Engineer: The target is a DUF402 domain-containing protein from Pseudonocardiaceae.

Target sequence: MPNTSVGNISLKTSGETLKWAPGGEVLYSFWRLDDSLGTVHPARVVADDGDQLLCWVLDGTPIRITTSPDGRSPRQMPLSERFNGPRVPAKSTWRGTSTLRLVFEHRWASVWWFFEPDGTFRNWYVNLEVPWGRDATGVRRVDGVLDVEVFPDGCWSWKDENEVPDALAAGRFDERHLSRLQAEGERMIALAEAGRFPFDGTYCDARPDPEWALPSLPEGLLLA

Starting binder: MDIEEKRQLLKDAIKISAQAFKDEFFKVYAEVENDPSLTDEERDAFYNLFIEMARANREYQKQ

Analyst: All structures and binding outcomes here are computed predictions, not measurements.

Engineer: The binder's Asn48 hydrogen-bonds to the target's Ser179. What's the predicted outcome of asparagine 48 to aspartate?

Analyst: A reduction, so the starting design remains the current lead. The hydrogen bond survives, so contacts don't explain the decline.

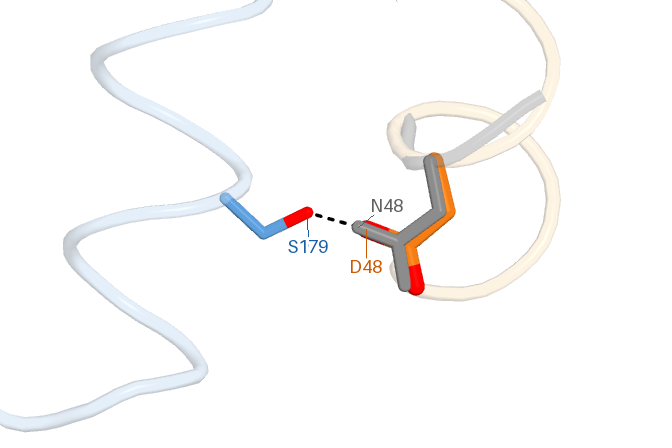
Asparagine 48 to aspartate beside Ser179, with old side chains gray, new ones orange and target residues blue. In every panel, a dashed line is a polar contact in that particular model; only those that persist from model to model count as bonds in the text.

Engineer: Would tyrosine 29 to phenylalanine with tyrosine 47 to arginine outcompete the current lead? Tyr29 lies against the target's Ala183 and Arg187 and hydrogen-bonds to Glu184; Tyr47 rests on Ala183 and hydrogen-bonds to Arg180.

Analyst: No, it is predicted to lose badly, and no reliable binding arrangement emerges. Both hydroxyls disappear and a positive charge may approach Arg180, but either substitution could be responsible.

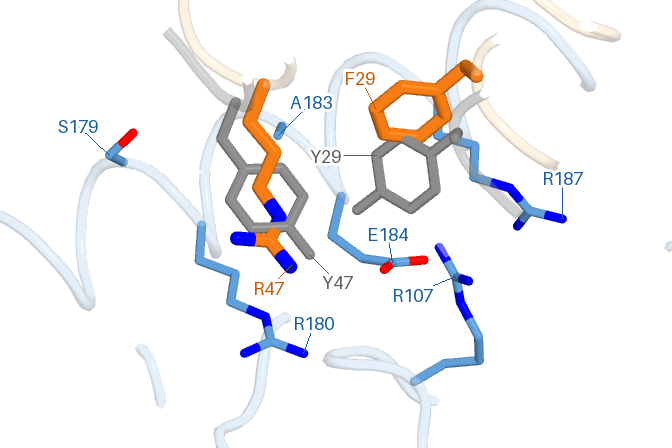
Tyrosine 29 to phenylalanine and tyrosine 47 to arginine, with the target's Arg180, Ala183, Glu184 and Arg187.

Engineer: Lys22 forms a salt bridge with the target's Glu193. With lysine 22 to tyrosine, should we expect improvement?

Analyst: Yes, improvement is expected, and this becomes the current lead. Tyr22 hydrogen-bonds to Glu193 and covers Ala190, probably adding nonpolar contact while still satisfying the acid.

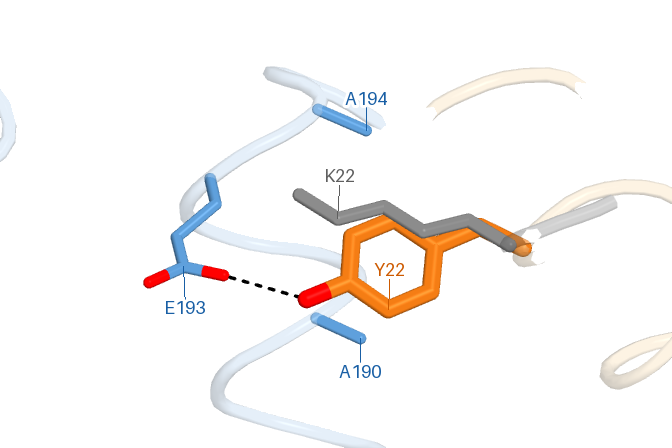
Lysine 22 to tyrosine, with the target's Ala190, Glu193 and Ala194.

Engineer: Arg43 sits near the target's like-charged Arg180, and Asp44 salt-bridges to Arg176. What comes of arginine 43 to glutamate with aspartate 44 to valine?

Analyst: A predicted improvement, so both carry forward. Glu43 has no lasting target contact, while Val44 leans on Arg176 without the bridge. Relieved repulsion may help, though neither substitution is tested alone.

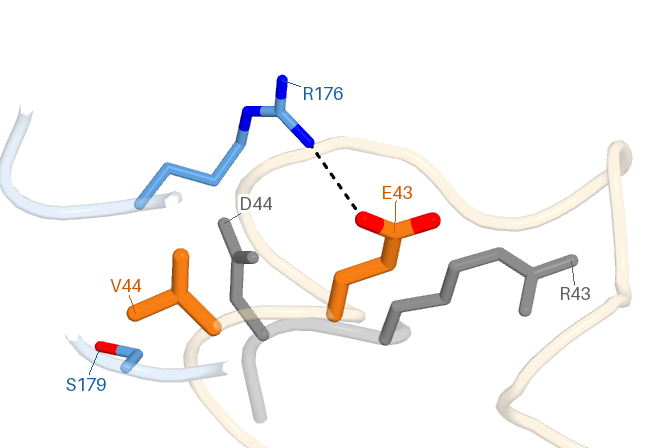
Arginine 43 to glutamate and aspartate 44 to valine, near the target's Arg176 and Ser179.

Engineer: Would glutamate 33 to aspartate with tyrosine 47 to aspartate beat the current lead? Glu33 touches the target's His106 and bridges to Arg107, close to Glu184; Tyr47 spans Ser179, Arg180 and Ala183.

Analyst: No, the prediction is a heavy loss. Asp33 keeps its bridge and Asp47 gains one to Arg180, but the binder's Asp23 and Phe26 lose the target's Arg196 and Leu191, respectively. Charge pairing may be a poor replacement for a broad ring.

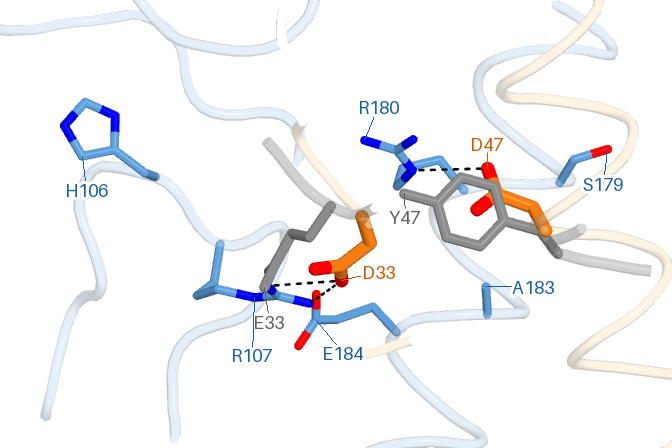
Glutamate 33 and tyrosine 47 each to aspartate, with the target's Arg107, Ser179, Arg180 and Ala183.

Engineer: Should we expect a gain from glutamate 33 to alanine with arginine 55 to lysine? The old residues bridge to the target's Arg107 and Glu186, respectively.

Analyst: No, expect a steep decline. Ala33 only grazes Arg180, and Lys55 hardly reaches Glu186. Losing the bridges may contribute, but the blame can't be divided.

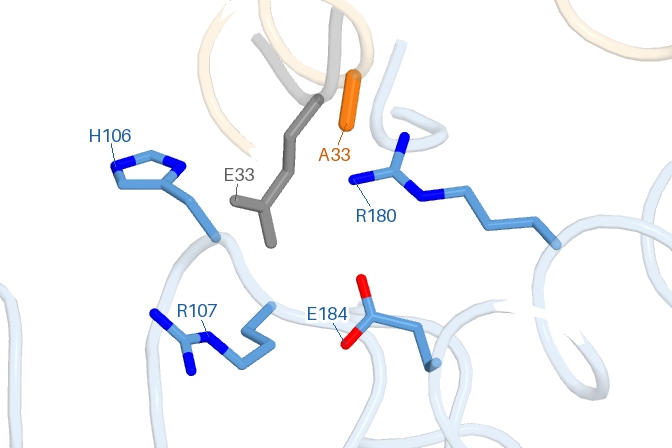
Glutamate 33 to alanine, with the target's His106, Arg107, Arg180 and Glu184.

Engineer: Ala54 brushes the target's Glu186, while Arg58 lies against Trp156 and bridges to Glu186 and Glu193. What about alanine 54 to serine with arginine 58 to glutamate?

Analyst: A large predicted reduction, with no trustworthy placement of the binder. An acid facing those glutamates would probably be repelled, though the serine may also matter.

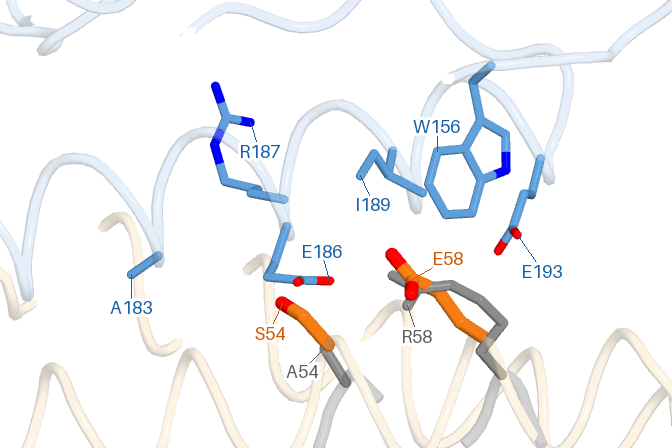
Alanine 54 to serine and arginine 58 to glutamate, overlaid on the earlier design's pose near the target's Trp156, Glu186 and Glu193.

Engineer: Phe26 covers the target's Arg187, Ala190 and Leu191. Would phenylalanine 26 to glutamate come out ahead?

Analyst: No, plausibly it would lose in the predictions. Glu26 bridges to Arg107 and Arg187 but abandons Ala190 and Leu191, suggesting that nonpolar coverage matters more here.

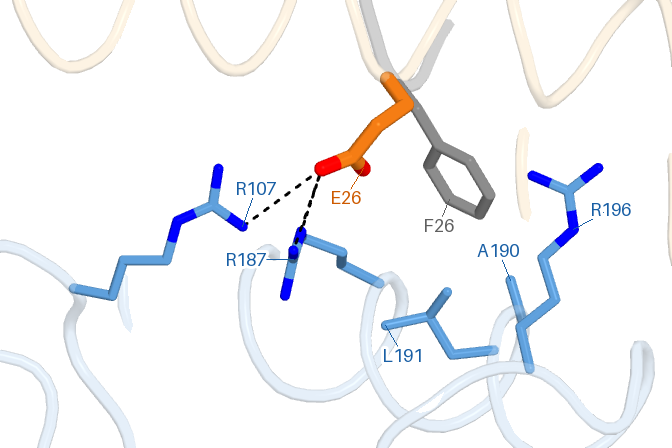
Phenylalanine 26 to glutamate, with the target's Arg107, Arg187, Ala190 and Leu191.

Engineer: Should tyrosine 29 to arginine, on its own, improve the binder? The ring meets the target's Ala183, Glu184 and Arg187.

Analyst: No, expect no meaningful change, so Tyr29 stays. Arg29 sits near the like-charged Arg180, while the binder's Glu33 switches from Arg107 to Arg180 and Phe26 shifts toward Ala183. That rearrangement may compensate for the lost contacts.

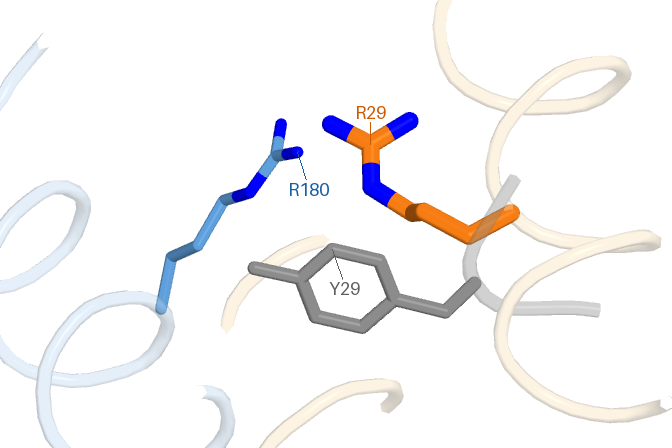
Tyrosine 29 to arginine near the target's Arg180, with the old binder overlaid on the new pose.

Engineer: Gln19 hydrogen-bonds to the target's Arg196. What's the outcome of glutamine 19 to glutamate?

Analyst: A predicted improvement, and it joins the current lead. The hydrogen bond becomes a salt bridge, likely adding attraction with little change of shape. The binder's Tyr22 and Phe25 also settle against Glu193 and Ala190, respectively.

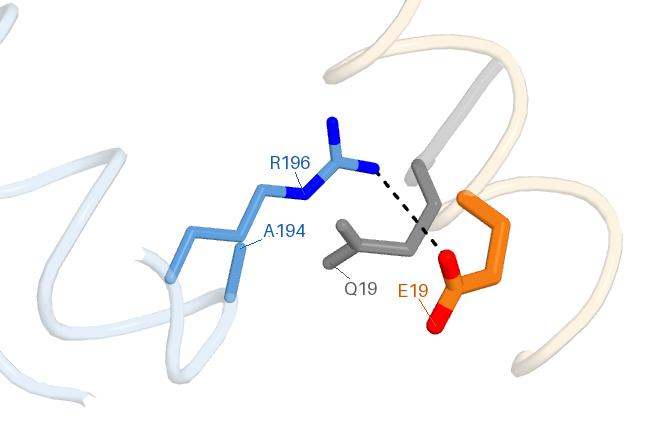
Glutamine 19 to glutamate, with the target's Ala194 and Arg196.

Engineer: Glu41 has no persistent target contact. Would glutamate 41 to aspartate outcompete the current lead?

Analyst: Plausibly not; the modelled designs look evenly matched, and Glu41 stays. Asp41 is similarly uninvolved and keeps the charge, which probably explains the tie.

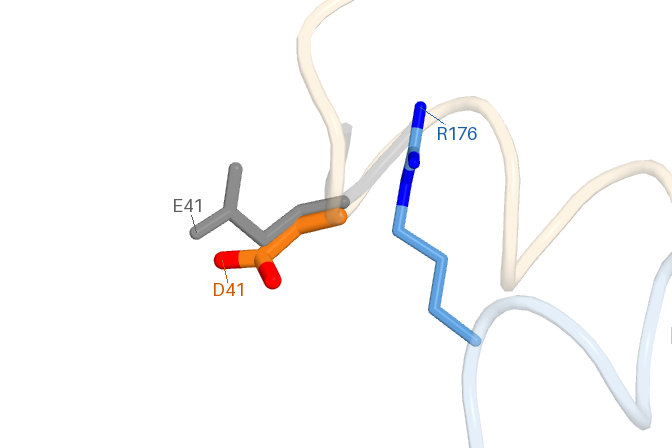
Glutamate 41 to aspartate, with the target's Arg176.

Engineer: Should we expect improvement from tyrosine 29 to aspartate with asparagine 48 to histidine? The old residues hydrogen-bond to the target's Glu184 and Ser179, respectively.

Analyst: No, expect a large decline. Asp29 bridges to Arg187 but loses Ala183 and Glu184, and His48 only skims Ser179. Since position 29 tolerates arginine, losing the ring is an incomplete explanation; the acid or the histidine may fit poorly.

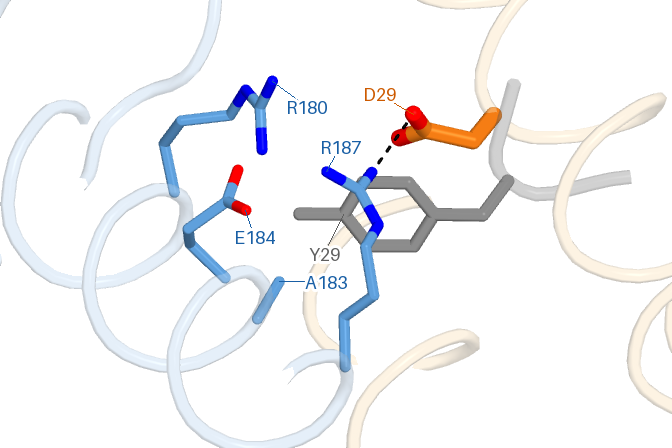
Tyrosine 29 to aspartate, with the target's Arg180, Ala183, Glu184 and Arg187.

Engineer: What results from tyrosine 22 to histidine with alanine 54 to phenylalanine? Tyr22 covers the target's Ala190 and Ala194 and hydrogen-bonds to Glu193; Ala54 just reaches Glu186.

Analyst: A predicted reduction. His22 merely brushes the alanines, Phe54 presses against Glu186 and Arg187, and the binder's Phe25 loses Arg187 and Ala190. The shorter reach at 22 or added bulk at 54 could be responsible.

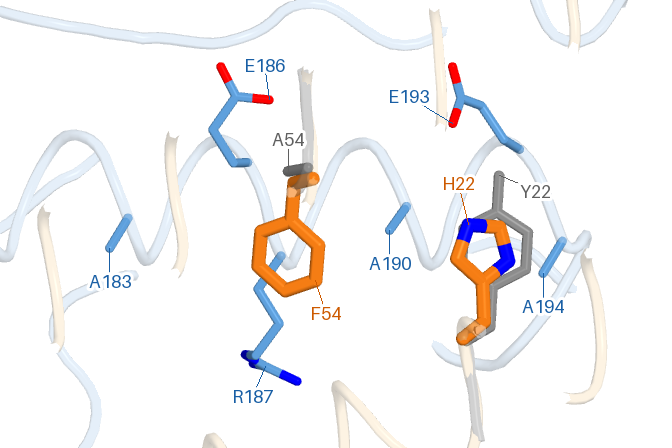
Tyrosine 22 to histidine and alanine 54 to phenylalanine, with the old binder overlaid on the new pose near the target's Glu186, Arg187, Ala190 and Glu193.

Engineer: From those same Tyr22 contacts, would tyrosine 22 to tryptophan win?

Analyst: No, it is predicted to lose. Trp22 retains only the target's Ala190, and the binder's Phe25 again loses its contacts, although Phe50 gains some. Tyrosine's shape and hydroxyl apparently suit this spot better.

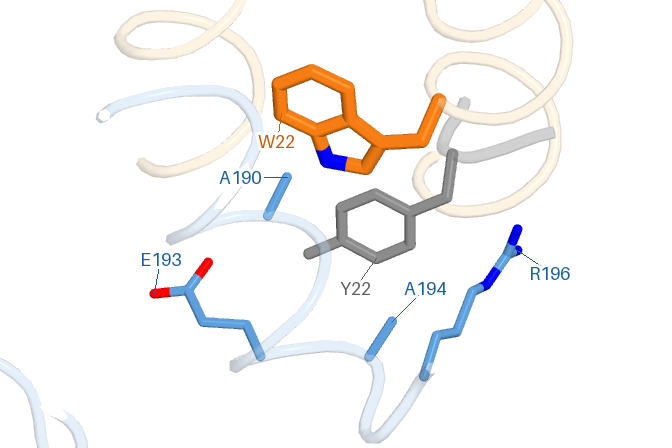
Tyrosine 22 to tryptophan, with the target's Ala190, Glu193, Ala194 and Arg196.

Engineer: Should glutamate 33 to tryptophan with tyrosine 47 to serine help? Glu33 bridges to the target's Arg107, and Tyr47 covers Ser179, Arg180 and Ala183.

Analyst: No, expect a sharp decline. Trp33 rests against Arg180 and Glu184 without the bridge, and Ser47 reaches only Ser179. Every design replacing Tyr47 fares badly, which suggests the ring matters, but each carries another substitution.

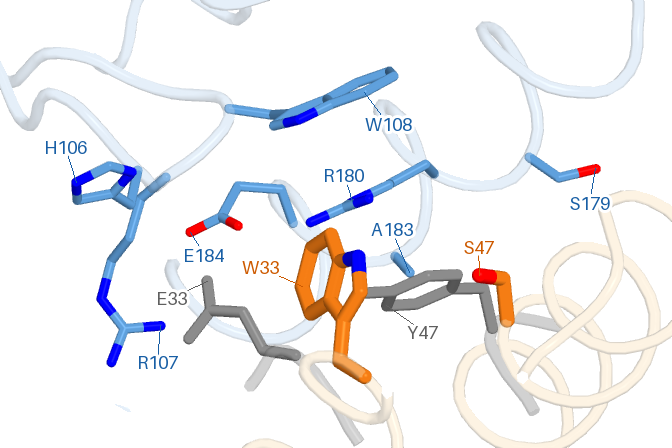
Glutamate 33 to tryptophan and tyrosine 47 to serine, with the target's Arg107, Ser179, Arg180 and Glu184.

Engineer: Arg55 lies along the target's Glu186 and bridges to it. What's the outcome of arginine 55 to phenylalanine?

Analyst: No meaningful predicted shift, so Arg55 stays. Phe55 makes no sustained target contact, implying that this bridge is dispensable.

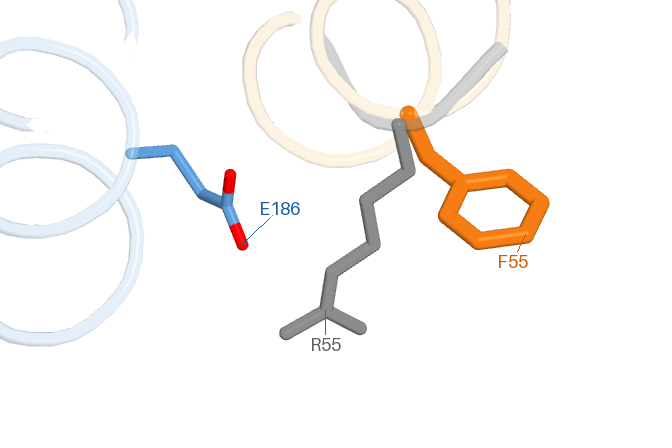
Arginine 55 to phenylalanine, with the target's Glu186.

Engineer: Would isoleucine 51 to methionine with arginine 55 to histidine surpass the current lead? Ile51 nestles against the target's Gln182, Ala183 and Glu186, and Arg55 pairs with Glu186.

Analyst: No, the prediction is far worse. Met51 keeps the same partners and His55 hydrogen-bonds to Glu186, so contacts explain little. The tolerance for Phe55 casts suspicion on the more flexible methionine, without isolating it.

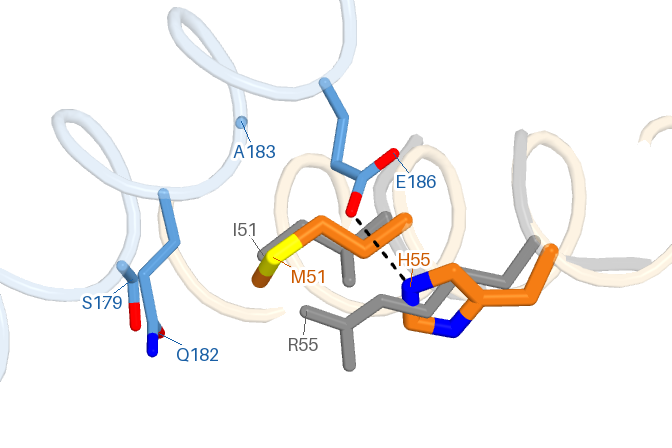
Isoleucine 51 to methionine and arginine 55 to histidine, with the target's Gln182, Ala183 and Glu186.

Engineer: Ala18 has no regular target contact, and Phe25 lies against the target's Arg187 and Ala190. With alanine 18 to proline and phenylalanine 25 to tyrosine, should we expect improvement?

Analyst: Yes, improvement is expected, and both carry forward. Pro18 stays clear of the target and Tyr25 keeps the same partners, so contacts don't reveal why, or which substitution helps.

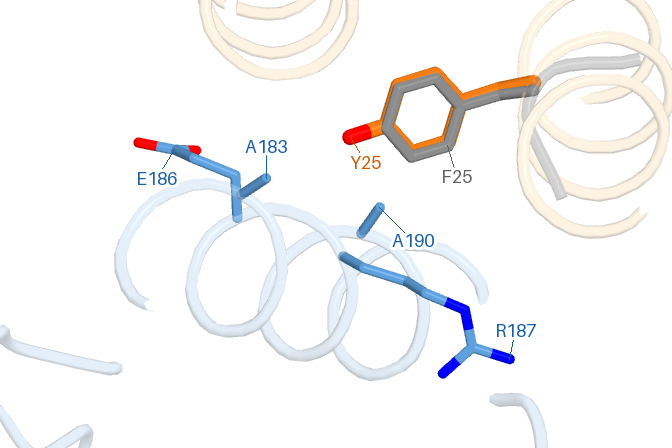
Alanine 18 to proline and phenylalanine 25 to tyrosine, with the target's Ala183, Glu186, Arg187 and Ala190.

Engineer: Which design is best overall?

Analyst: That last one, carrying Pro18, Glu19, Tyr22, Tyr25, Glu43 and Val44. It is predicted to bind far better than the start, with a confidently modelled interface.

Final binder: MDIEEKRQLLKDAIKISPEAFYDEYFKVYAEVENDPSLTDEEEVAFYNLFIEMARANREYQKQ

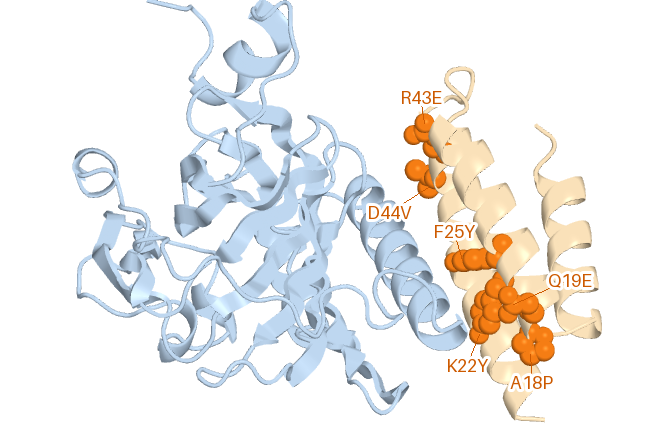
The final complex, with the target pale blue, the binder pale orange and side chains that differ from the start as orange spheres.

Engineer: What does this target want from a binder?

Analyst: The predictions favor nonpolar coverage of the target's helix from Ser179 to Ala194, edged with complementary charges. The best-supported binder choices are Phe26 over Ala190 and Leu191, Tyr22 reaching Glu193, Glu19 pairing with Arg196, and neutral Asn48 at Ser179.

Paired substitutions suggest, less certainly, keeping Tyr47 over Arg180, branched Ile51 against Ala183, Glu33 near Arg107 and positive Arg58 between Glu186 and Glu193. Positions 29, 41 and 55 each tolerate a replacement. The predictions disfavor tryptophan at 22, aspartate at 48, and trading an aromatic ring for an acid, even when a new salt bridge forms.